# Substitutions in a minibinder against beta-hydroxyacyl-ACP dehydratase

The target was beta-hydroxyacyl-ACP dehydratase from unclassified Candidatus Omnitrophota.

Target sequence: MRWDLIDRFEVLKKGEYSRAKKHFTGKEDFFSEHFSGQPLVPEPLFIEMIAQTGGVLLGLGIDFKKEVILAKVAKARFFRPVAPPCHFTVEALIDEQREEGAWISGTIKLEDTPVAEATLLLVTMDSLTGGKNGRIVFNDTFLRHFDVYQVARMSEVLK

Starting binder: NPLEVYDMDFSEAIIALSPRSSLKALLELFADYYFEKARNEGDPEKRERALARFREYKRILKSLQ

Backbone model:
Amino acid sequence: MRWDLIDRFEVLKKGEYSRAKKHFTGKEDFFSEHFSGQPLVPEPLFIEMIAQTGGVLLGLGIDFKKEVILAKVAKARFFRPVAPPCHFTVEALIDEQREEGAWISGTIKLEDTPVAEATLLLVTMDSLTGGKNGRIVFNDTFLRHFDVYQVARMSEVLK
Amino acid sequence: NPLEVYDMDFSEAIIALSPRSSLKALLELFADYYFEKARNEGDPEKRERALARFREYKRILKSLQ
Repeated sequence: MRWDLIDRFEVLKKGEYSRAKKHFTGKEDFFSEHFSGQPLVPEPLFIEMIAQTGGVLLGLGIDFKKEVILAKVAKARFFRPVAPPCHFTVEALIDEQREEGAWISGTIKLEDTPVAEATLLLVTMDSLTGGKNGRIVFNDTFLRHFDVYQVARMSEVLK
Repeated sequence: NPLEVYDMDFSEAIIALSPRSSLKALLELFADYYFEKARNEGDPEKRERALARFREYKRILKSLQ
């Protein structure tokens, strides 16, 4: 499966809110026949979509000078199964922010219908460049690909 | 049969070193969840659905190796 679980960011309101879009065609490697013969979007993908949408938002607030780590899934709900092809709107809100991270509330909608929600703890850590497990996920290639700073700039102007 | 809506509390910390590796950790947790659900399920049809989810998530994990 590709690590890229977001198609684009539409809104990045620093310290507050983000919105992204994601679609699945059904031809992605992680789709396979279930016991009933119907492929479904796996629950971990919904959580990861929220984590990336909220993670970029949190990273923006610290100018991407630190790593953003998914530390906890405190709660998640999956309202109904979803089969591809499907197009999602993914939203994240910063509920409570501290120096070391933030609580994020996320929702995923298929059109206007909620299909998943989660409460996540994302933490920020100094980059461990050269460390055993340190990798920068939101690097320059990522930021250019998703046009993160331009989306953030437009989100401030359009308010 | 569609998946039932769950109110899942992952109070045990999922610690990933980066958002990219968090998907692997999440898949491990959900695979463990469905395995335990199948072990505790008395209804053969529900047990097989849980095992199917377990096997699916294990297969996805292998593809991420």

All structures and binding outcomes here came from computation rather than experiment.

## The helical face

Trial 1 made F30I+E56P+Y57L. Binder Phe30 had rested against target Glu43, Pro44, Ile47 and Phe78, while binder Tyr57 touched target Pro42 and Pro44 and hydrogen-bonded to Glu43. Binder Glu56 had no steady partner. For predicted binding, the combination was highly detrimental. The binder could not be placed reliably, perhaps because it lost two aromatic rings and gained a proline within a helix.

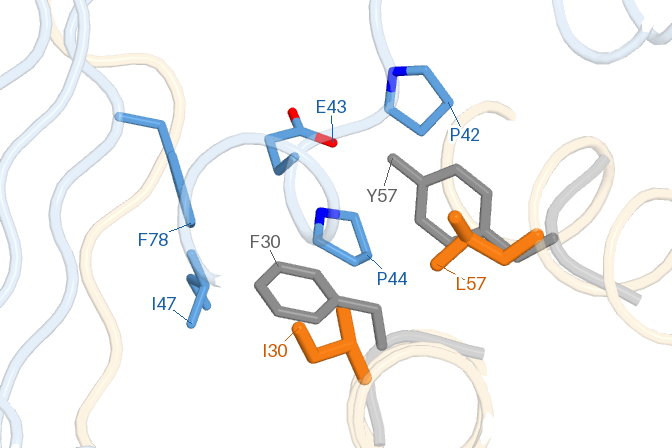
F30I and Y57L near target Glu43, Pro44 and Phe78, with old side chains gray, new ones orange and target residues blue. Dashes in these pictures mark polar contacts in a single prediction; the text follows the consensus of the predictions, so the two can differ.

Trial 2, R20K+F30V, replaced the same Phe30 along with binder Arg20, which grazed target Trp3. Carrying both, the binder was predicted to bind far worse than the parent, the best design so far. Again no reliable placement emerged; valine was probably too small to replace the ring.

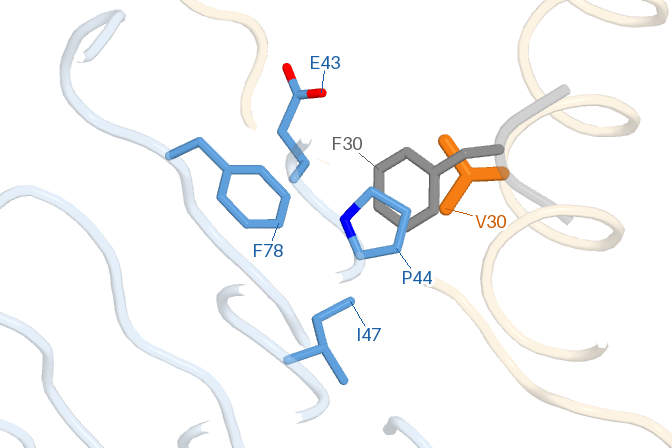
F30V beside target Glu43, Pro44, Ile47 and Phe78.

Trial 3, L27F, changed a first-helix leucine that touched target Pro44. Swapping in phenylalanine gave a stronger predicted binder, which became the parent. The ring reached target Pro42, Pro44 and Leu45, apparently covering this nonpolar patch more fully.

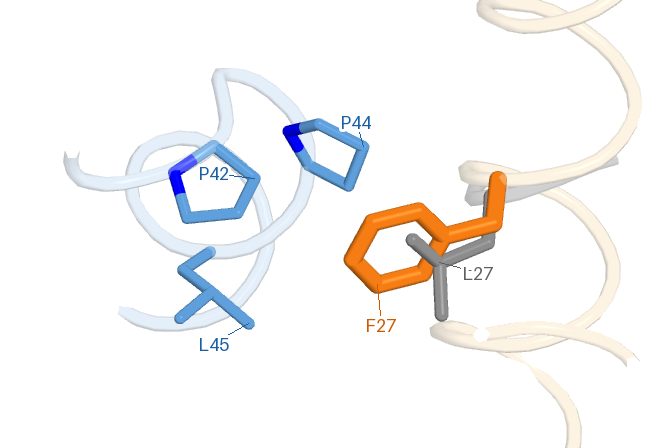
L27F beside target Pro42, Pro44 and Leu45.

Trial 4 made E56Y+I60Q in the second helix, where binder Glu56 now touched target Phe35 and binder Ile60 met target Trp3 and His34. The variant was predicted to associate less readily than the parent. The tyrosine contacted target His34, Phe35 and Pro42 and hydrogen-bonded to the backbone of target Phe30, which the glutamine only brushed. Binder Tyr57 lost its bond to the target Glu43 backbone. This and the lost isoleucine packing may have outweighed the gains.

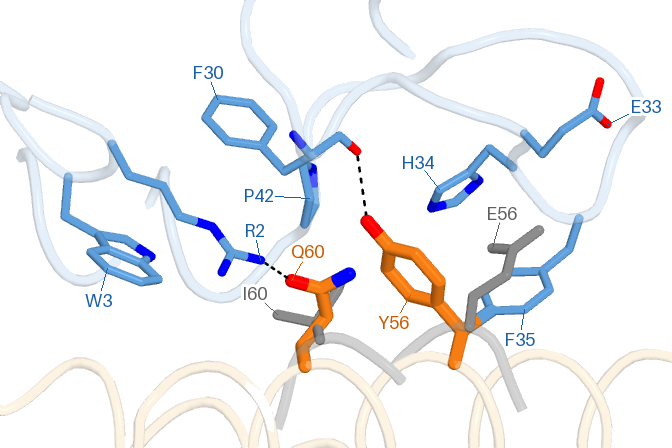
E56Y+I60Q near target Trp3, Phe30, His34 and Phe35.

## The connecting loop and the start of the first helix

Trial 5, I15D, replaced a loop isoleucine that skimmed target Ile69. Predicted binding was about the same, and the parent was kept. The aspartate lightly touched target Leu128 and Asn133, while binder Leu17 settled against target Ile69, suggesting that the isoleucine had contributed little.

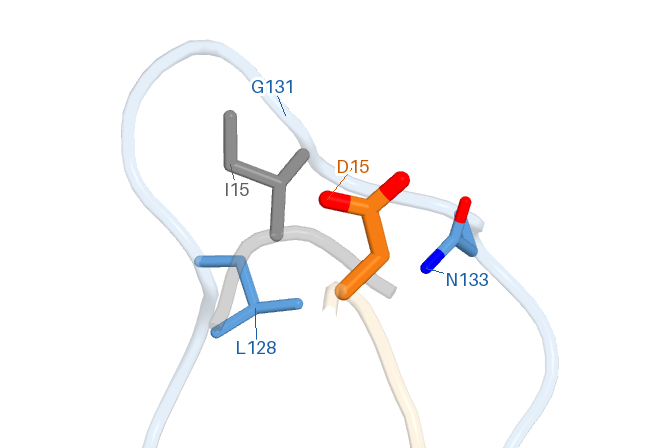
I15D near target Leu128, Gly131 and Asn133.

Trial 6 made R20K alone, at an arginine without a stable target contact in this parent. The binder was predicted to bind much as before, and the substitution was not kept. Lysine found no partner either. This pointed to F30V as the problem in trial 2, although the parents differed.

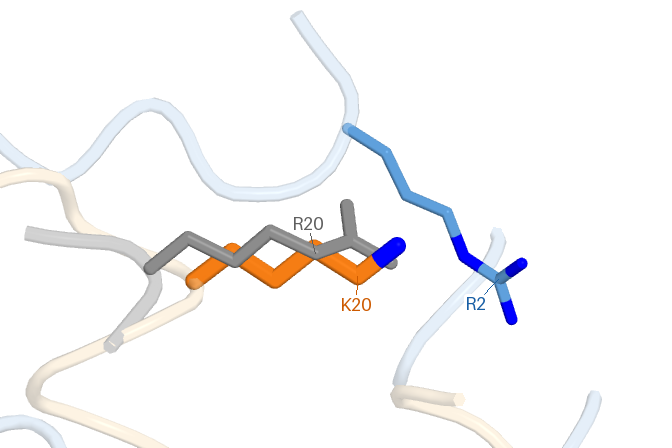
R20K near target Arg2.

Trial 7 made P19H+S22Y+L23W. The proline had touched target Val137, the serine had grazed target Glu48, and the leucine lay against target Trp3, Leu5, Leu45 and Glu48. The set was very harmful to modelled binding. The histidine made no lasting contact, the tyrosine hydrogen-bonded to target Glu48 and touched Leu70, and the tryptophan added target Pro44. The binder shifted, possibly to accommodate the extra bulk.

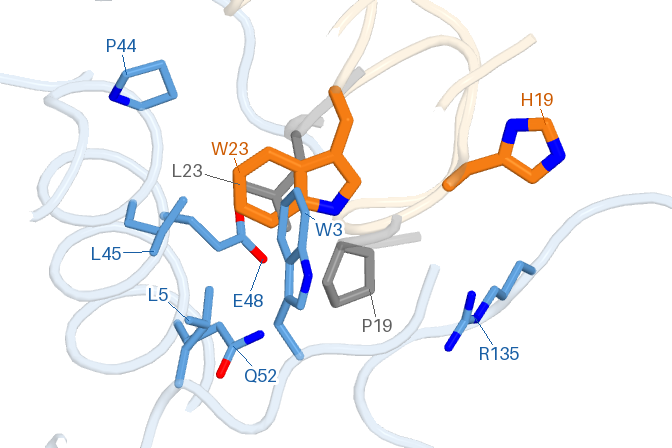
L23W and P19H near target Trp3, Leu5, Leu45 and Glu48.

## The strand and its neighbours

Trial 8 made V5P+D7T. The valine had only brushed target Phe78, and the aspartate target Ala74 and Lys75. With this pair, the binder was predicted to bind better and became the parent. The proline met target Phe79, the threonine met target Arg77, and binder Ile14 gained a backbone hydrogen bond with target Ala71. Proline restricts a loop and threonine suits strands, so either may have steadied the pairing with the target's strand.

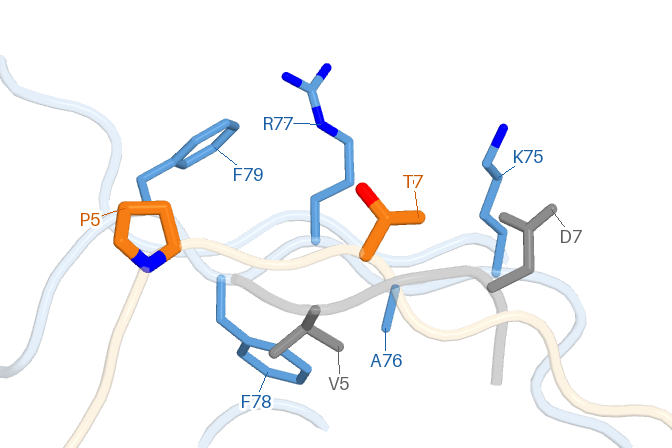
V5P+D7T along target Lys75 to Phe79, with the old binder laid onto the new pose.

Trial 9 made F10W+P19M+Y34D. The phenylalanine had touched target Val73 and Ala76 and shared a backbone hydrogen bond with Ala74. The proline met target Val137, and the tyrosine hydrogen-bonded to target Glu43. Computed binding was far weaker. The tryptophan and aspartate held no steady contacts, the methionine reached target Leu70, and the binder shifted, losing hydrogen bonds from its Tyr6 and Ile14. Several anchors probably failed together.

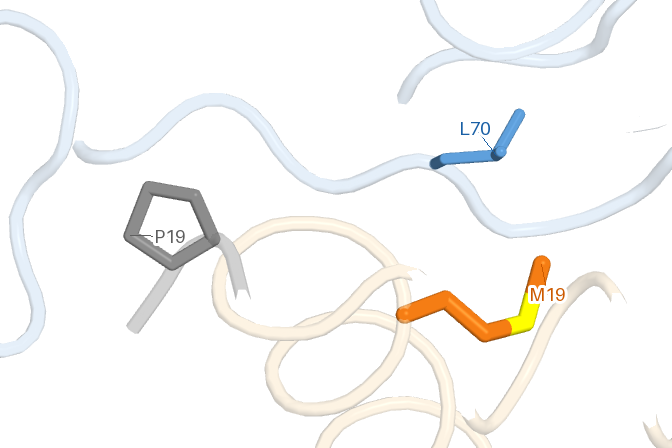
P19M beside target Leu70, with the old binder laid onto the new pose.

## The first helix and adjoining loop

Trial 10 made I14V+L26I. Binder Ile14 had its backbone bond with target Ala71, and binder Leu26 touched target Pro44 and Ile47. The swap left an about equally good predicted binder and was not kept. The new isoleucine added target Glu48 and Leu70, but the valine only grazed Ala71, so gain and loss may have cancelled.

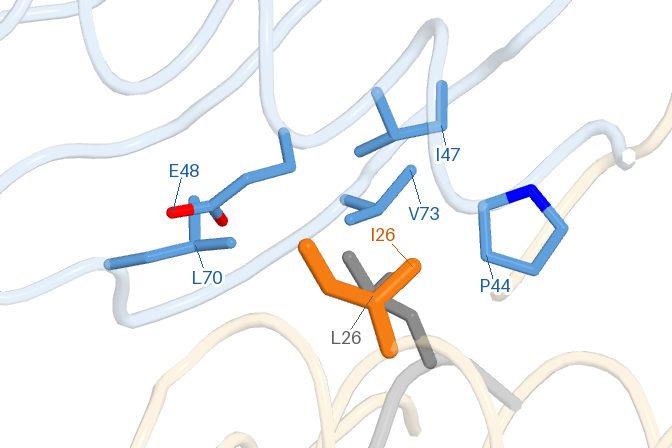
L26I among target Pro44, Ile47, Glu48 and Leu70.

Trial 11 made L23Y+F30L. The leucine had contacted target Trp3, Pro44 and Glu48, and the phenylalanine target Glu43, Pro44, Ile47 and Phe78. The variant was expected to associate far less readily. The tyrosine lay against target Leu5, Leu45 and Glu48, while the new leucine no longer reached Ile47 or Phe78, probably leaving that patch underfilled.

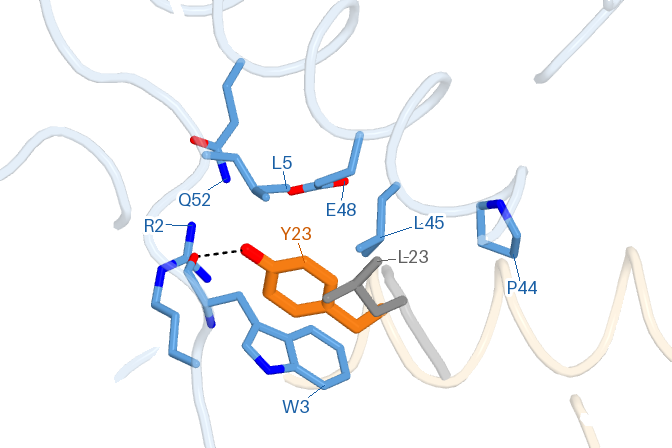
L23Y near target Trp3, Leu5, Leu45 and Glu48.

Trial 12, L23Q+F30M, replaced the same two packing residues. Predicted binding was again much weaker. The glutamine hydrogen-bonded to the target Arg2 backbone but lost Pro44, and the methionine kept target Phe78 but lost Ile47. Flexible side chains may have fitted these surfaces poorly, though neither substitution was tested alone.

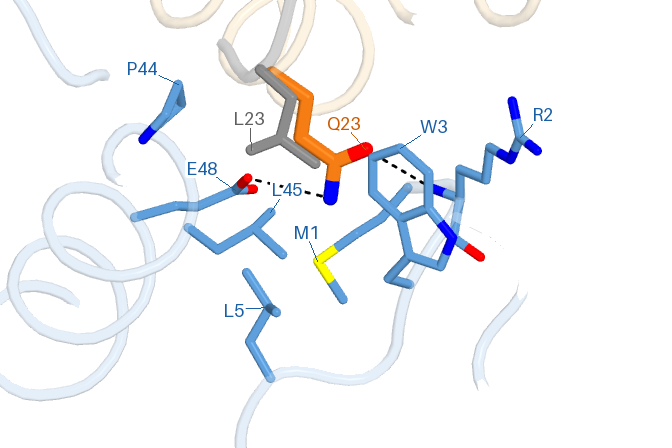
L23Q near target Arg2, Trp3, Pro44 and Glu48.

Trial 13, L17E, changed a loop leucine resting on target Ile69. The binder was modelled to bind about as before, and the parent stayed. The glutamate had no steady partner, suggesting that this contact was dispensable.

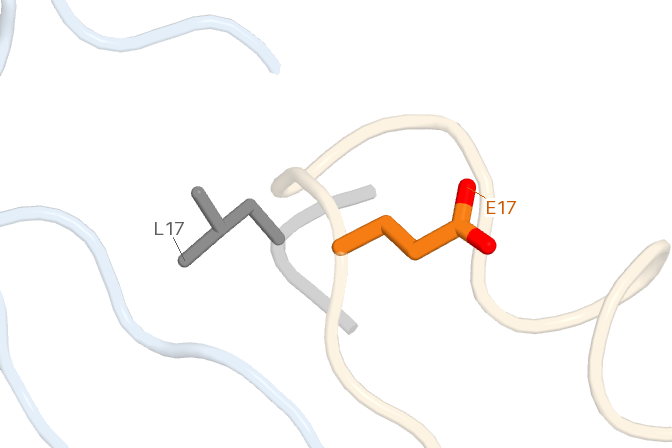
L17E, with the old binder laid onto the new pose and no target residue close enough to draw.

Trial 14, I14V+L26R, revisited the isoleucine bonded to target Ala71 and the leucine on target Pro44 and Ile47. For predicted binding, the pair was strongly detrimental. The valine made only glancing contacts. The arginine formed a salt bridge with target Glu48 but left Ile47, and binder Ser22 lost its hydrogen bond to that glutamate. Since trial 10 shared I14V, the arginine was implicated, probably for bringing charge into a largely nonpolar site.

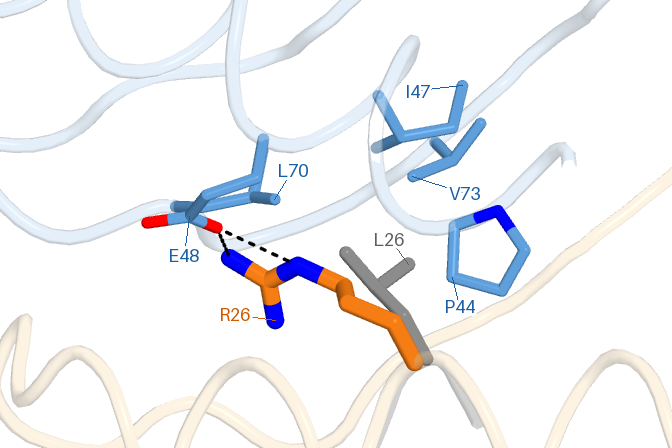
L26R among target Pro44, Ile47, Glu48 and Leu70.

Trial 15 made E12K+S22R+L26I. The glutamate had grazed target Lys72, the serine hydrogen-bonded to target Glu48, and the leucine touched target Pro44 and Ile47. Carrying all three, the binder was predicted to bind better and became the parent. The lysine remained peripheral, while the arginine formed a salt bridge with target Glu48, and both it and the isoleucine reached Leu70. Binder Asp9 also paired with target Lys75. Given trial 10, the arginine was a plausible contributor, but its effect was not isolated.

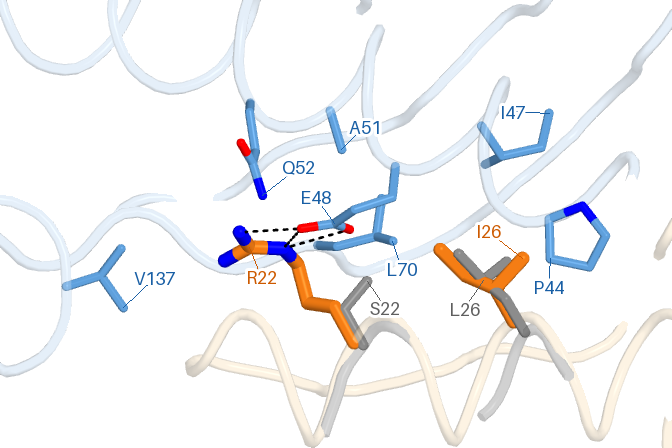
S22R and L26I near target Pro44, Ile47, Glu48 and Leu70.

## The interface rim

Trial 16 made S11N+I15D+R53Y. The old contacts were all light: serine with target Lys72, isoleucine with target Ile69 and Leu70, and arginine with target Leu40 and Glu43. These swaps left a weaker predicted binder. The asparagine still grazed Lys72, the aspartate made a backbone hydrogen bond with target Leu70, and the tyrosine met target Phe35. Binder Asp9 and Ser63 lost their links to target Lys75 and His34, but binder Arg59 gained a salt bridge with target Glu33. These mixed changes did not clearly explain the result.

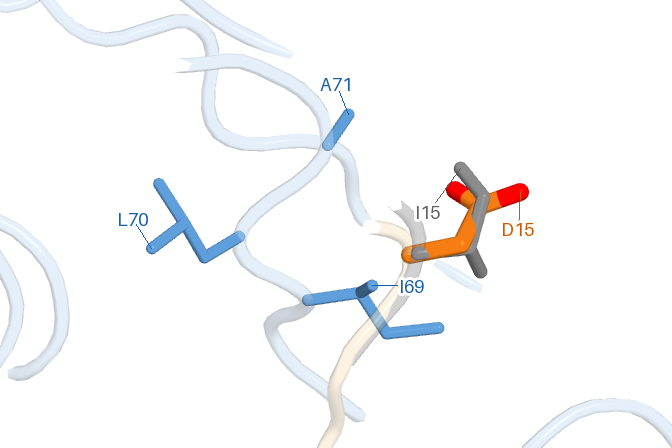
I15D beside target Ile69, Leu70 and Ala71.

## The whole interface

The best design came from trial 15 and carried V5P+D7T+E12K+S22R+L26I+L27F. Its predicted binding was far better than that of the starting binder, and its interface was modelled with confidence.

Final binder: NPLEPYTMDFSKAIIALSPRSRLKAIFELFADYYFEKARNEGDPEKRERALARFREYKRILKSLQ

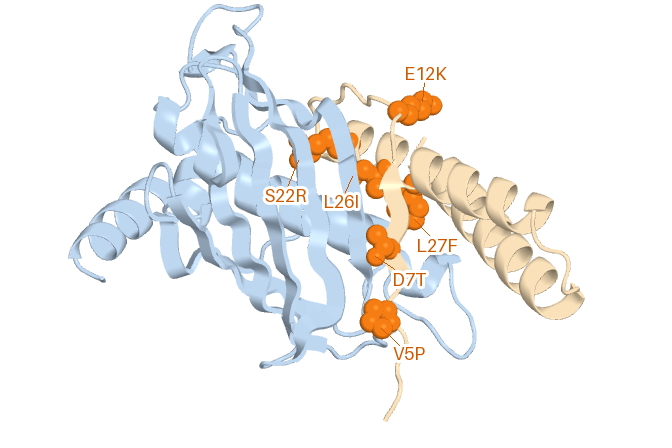
The final complex, with the target pale blue, the binder pale orange and side chains that differ from the start as orange spheres.

The predictions favored a hydrophobic helical face over target Pro42, Pro44, Leu45 and Ile47, with phenylalanine at binder positions 27 and 30, leucine at 23, and isoleucine or leucine at 26. Around it, binder Tyr6, Tyr34 and Tyr57 hydrogen-bonded to target Glu43, binder Arg22 paired with target Glu48, and binder Ile60 covered target Phe30, His34 and Phe35. They also favored backbone pairing from binder positions 6, 8, 10, 14 and 16 to the target stretch from Leu70 to Phe78, with proline at binder position 5 and threonine at 7.

Binder positions 15, 17 and 20 tolerated the single substitutions tried. The predictions disfavored arginine at 26, along with combinations that removed the ring at 30, stripped tyrosine from 34 or 57, crowded positions 19 to 23, or made position 60 polar.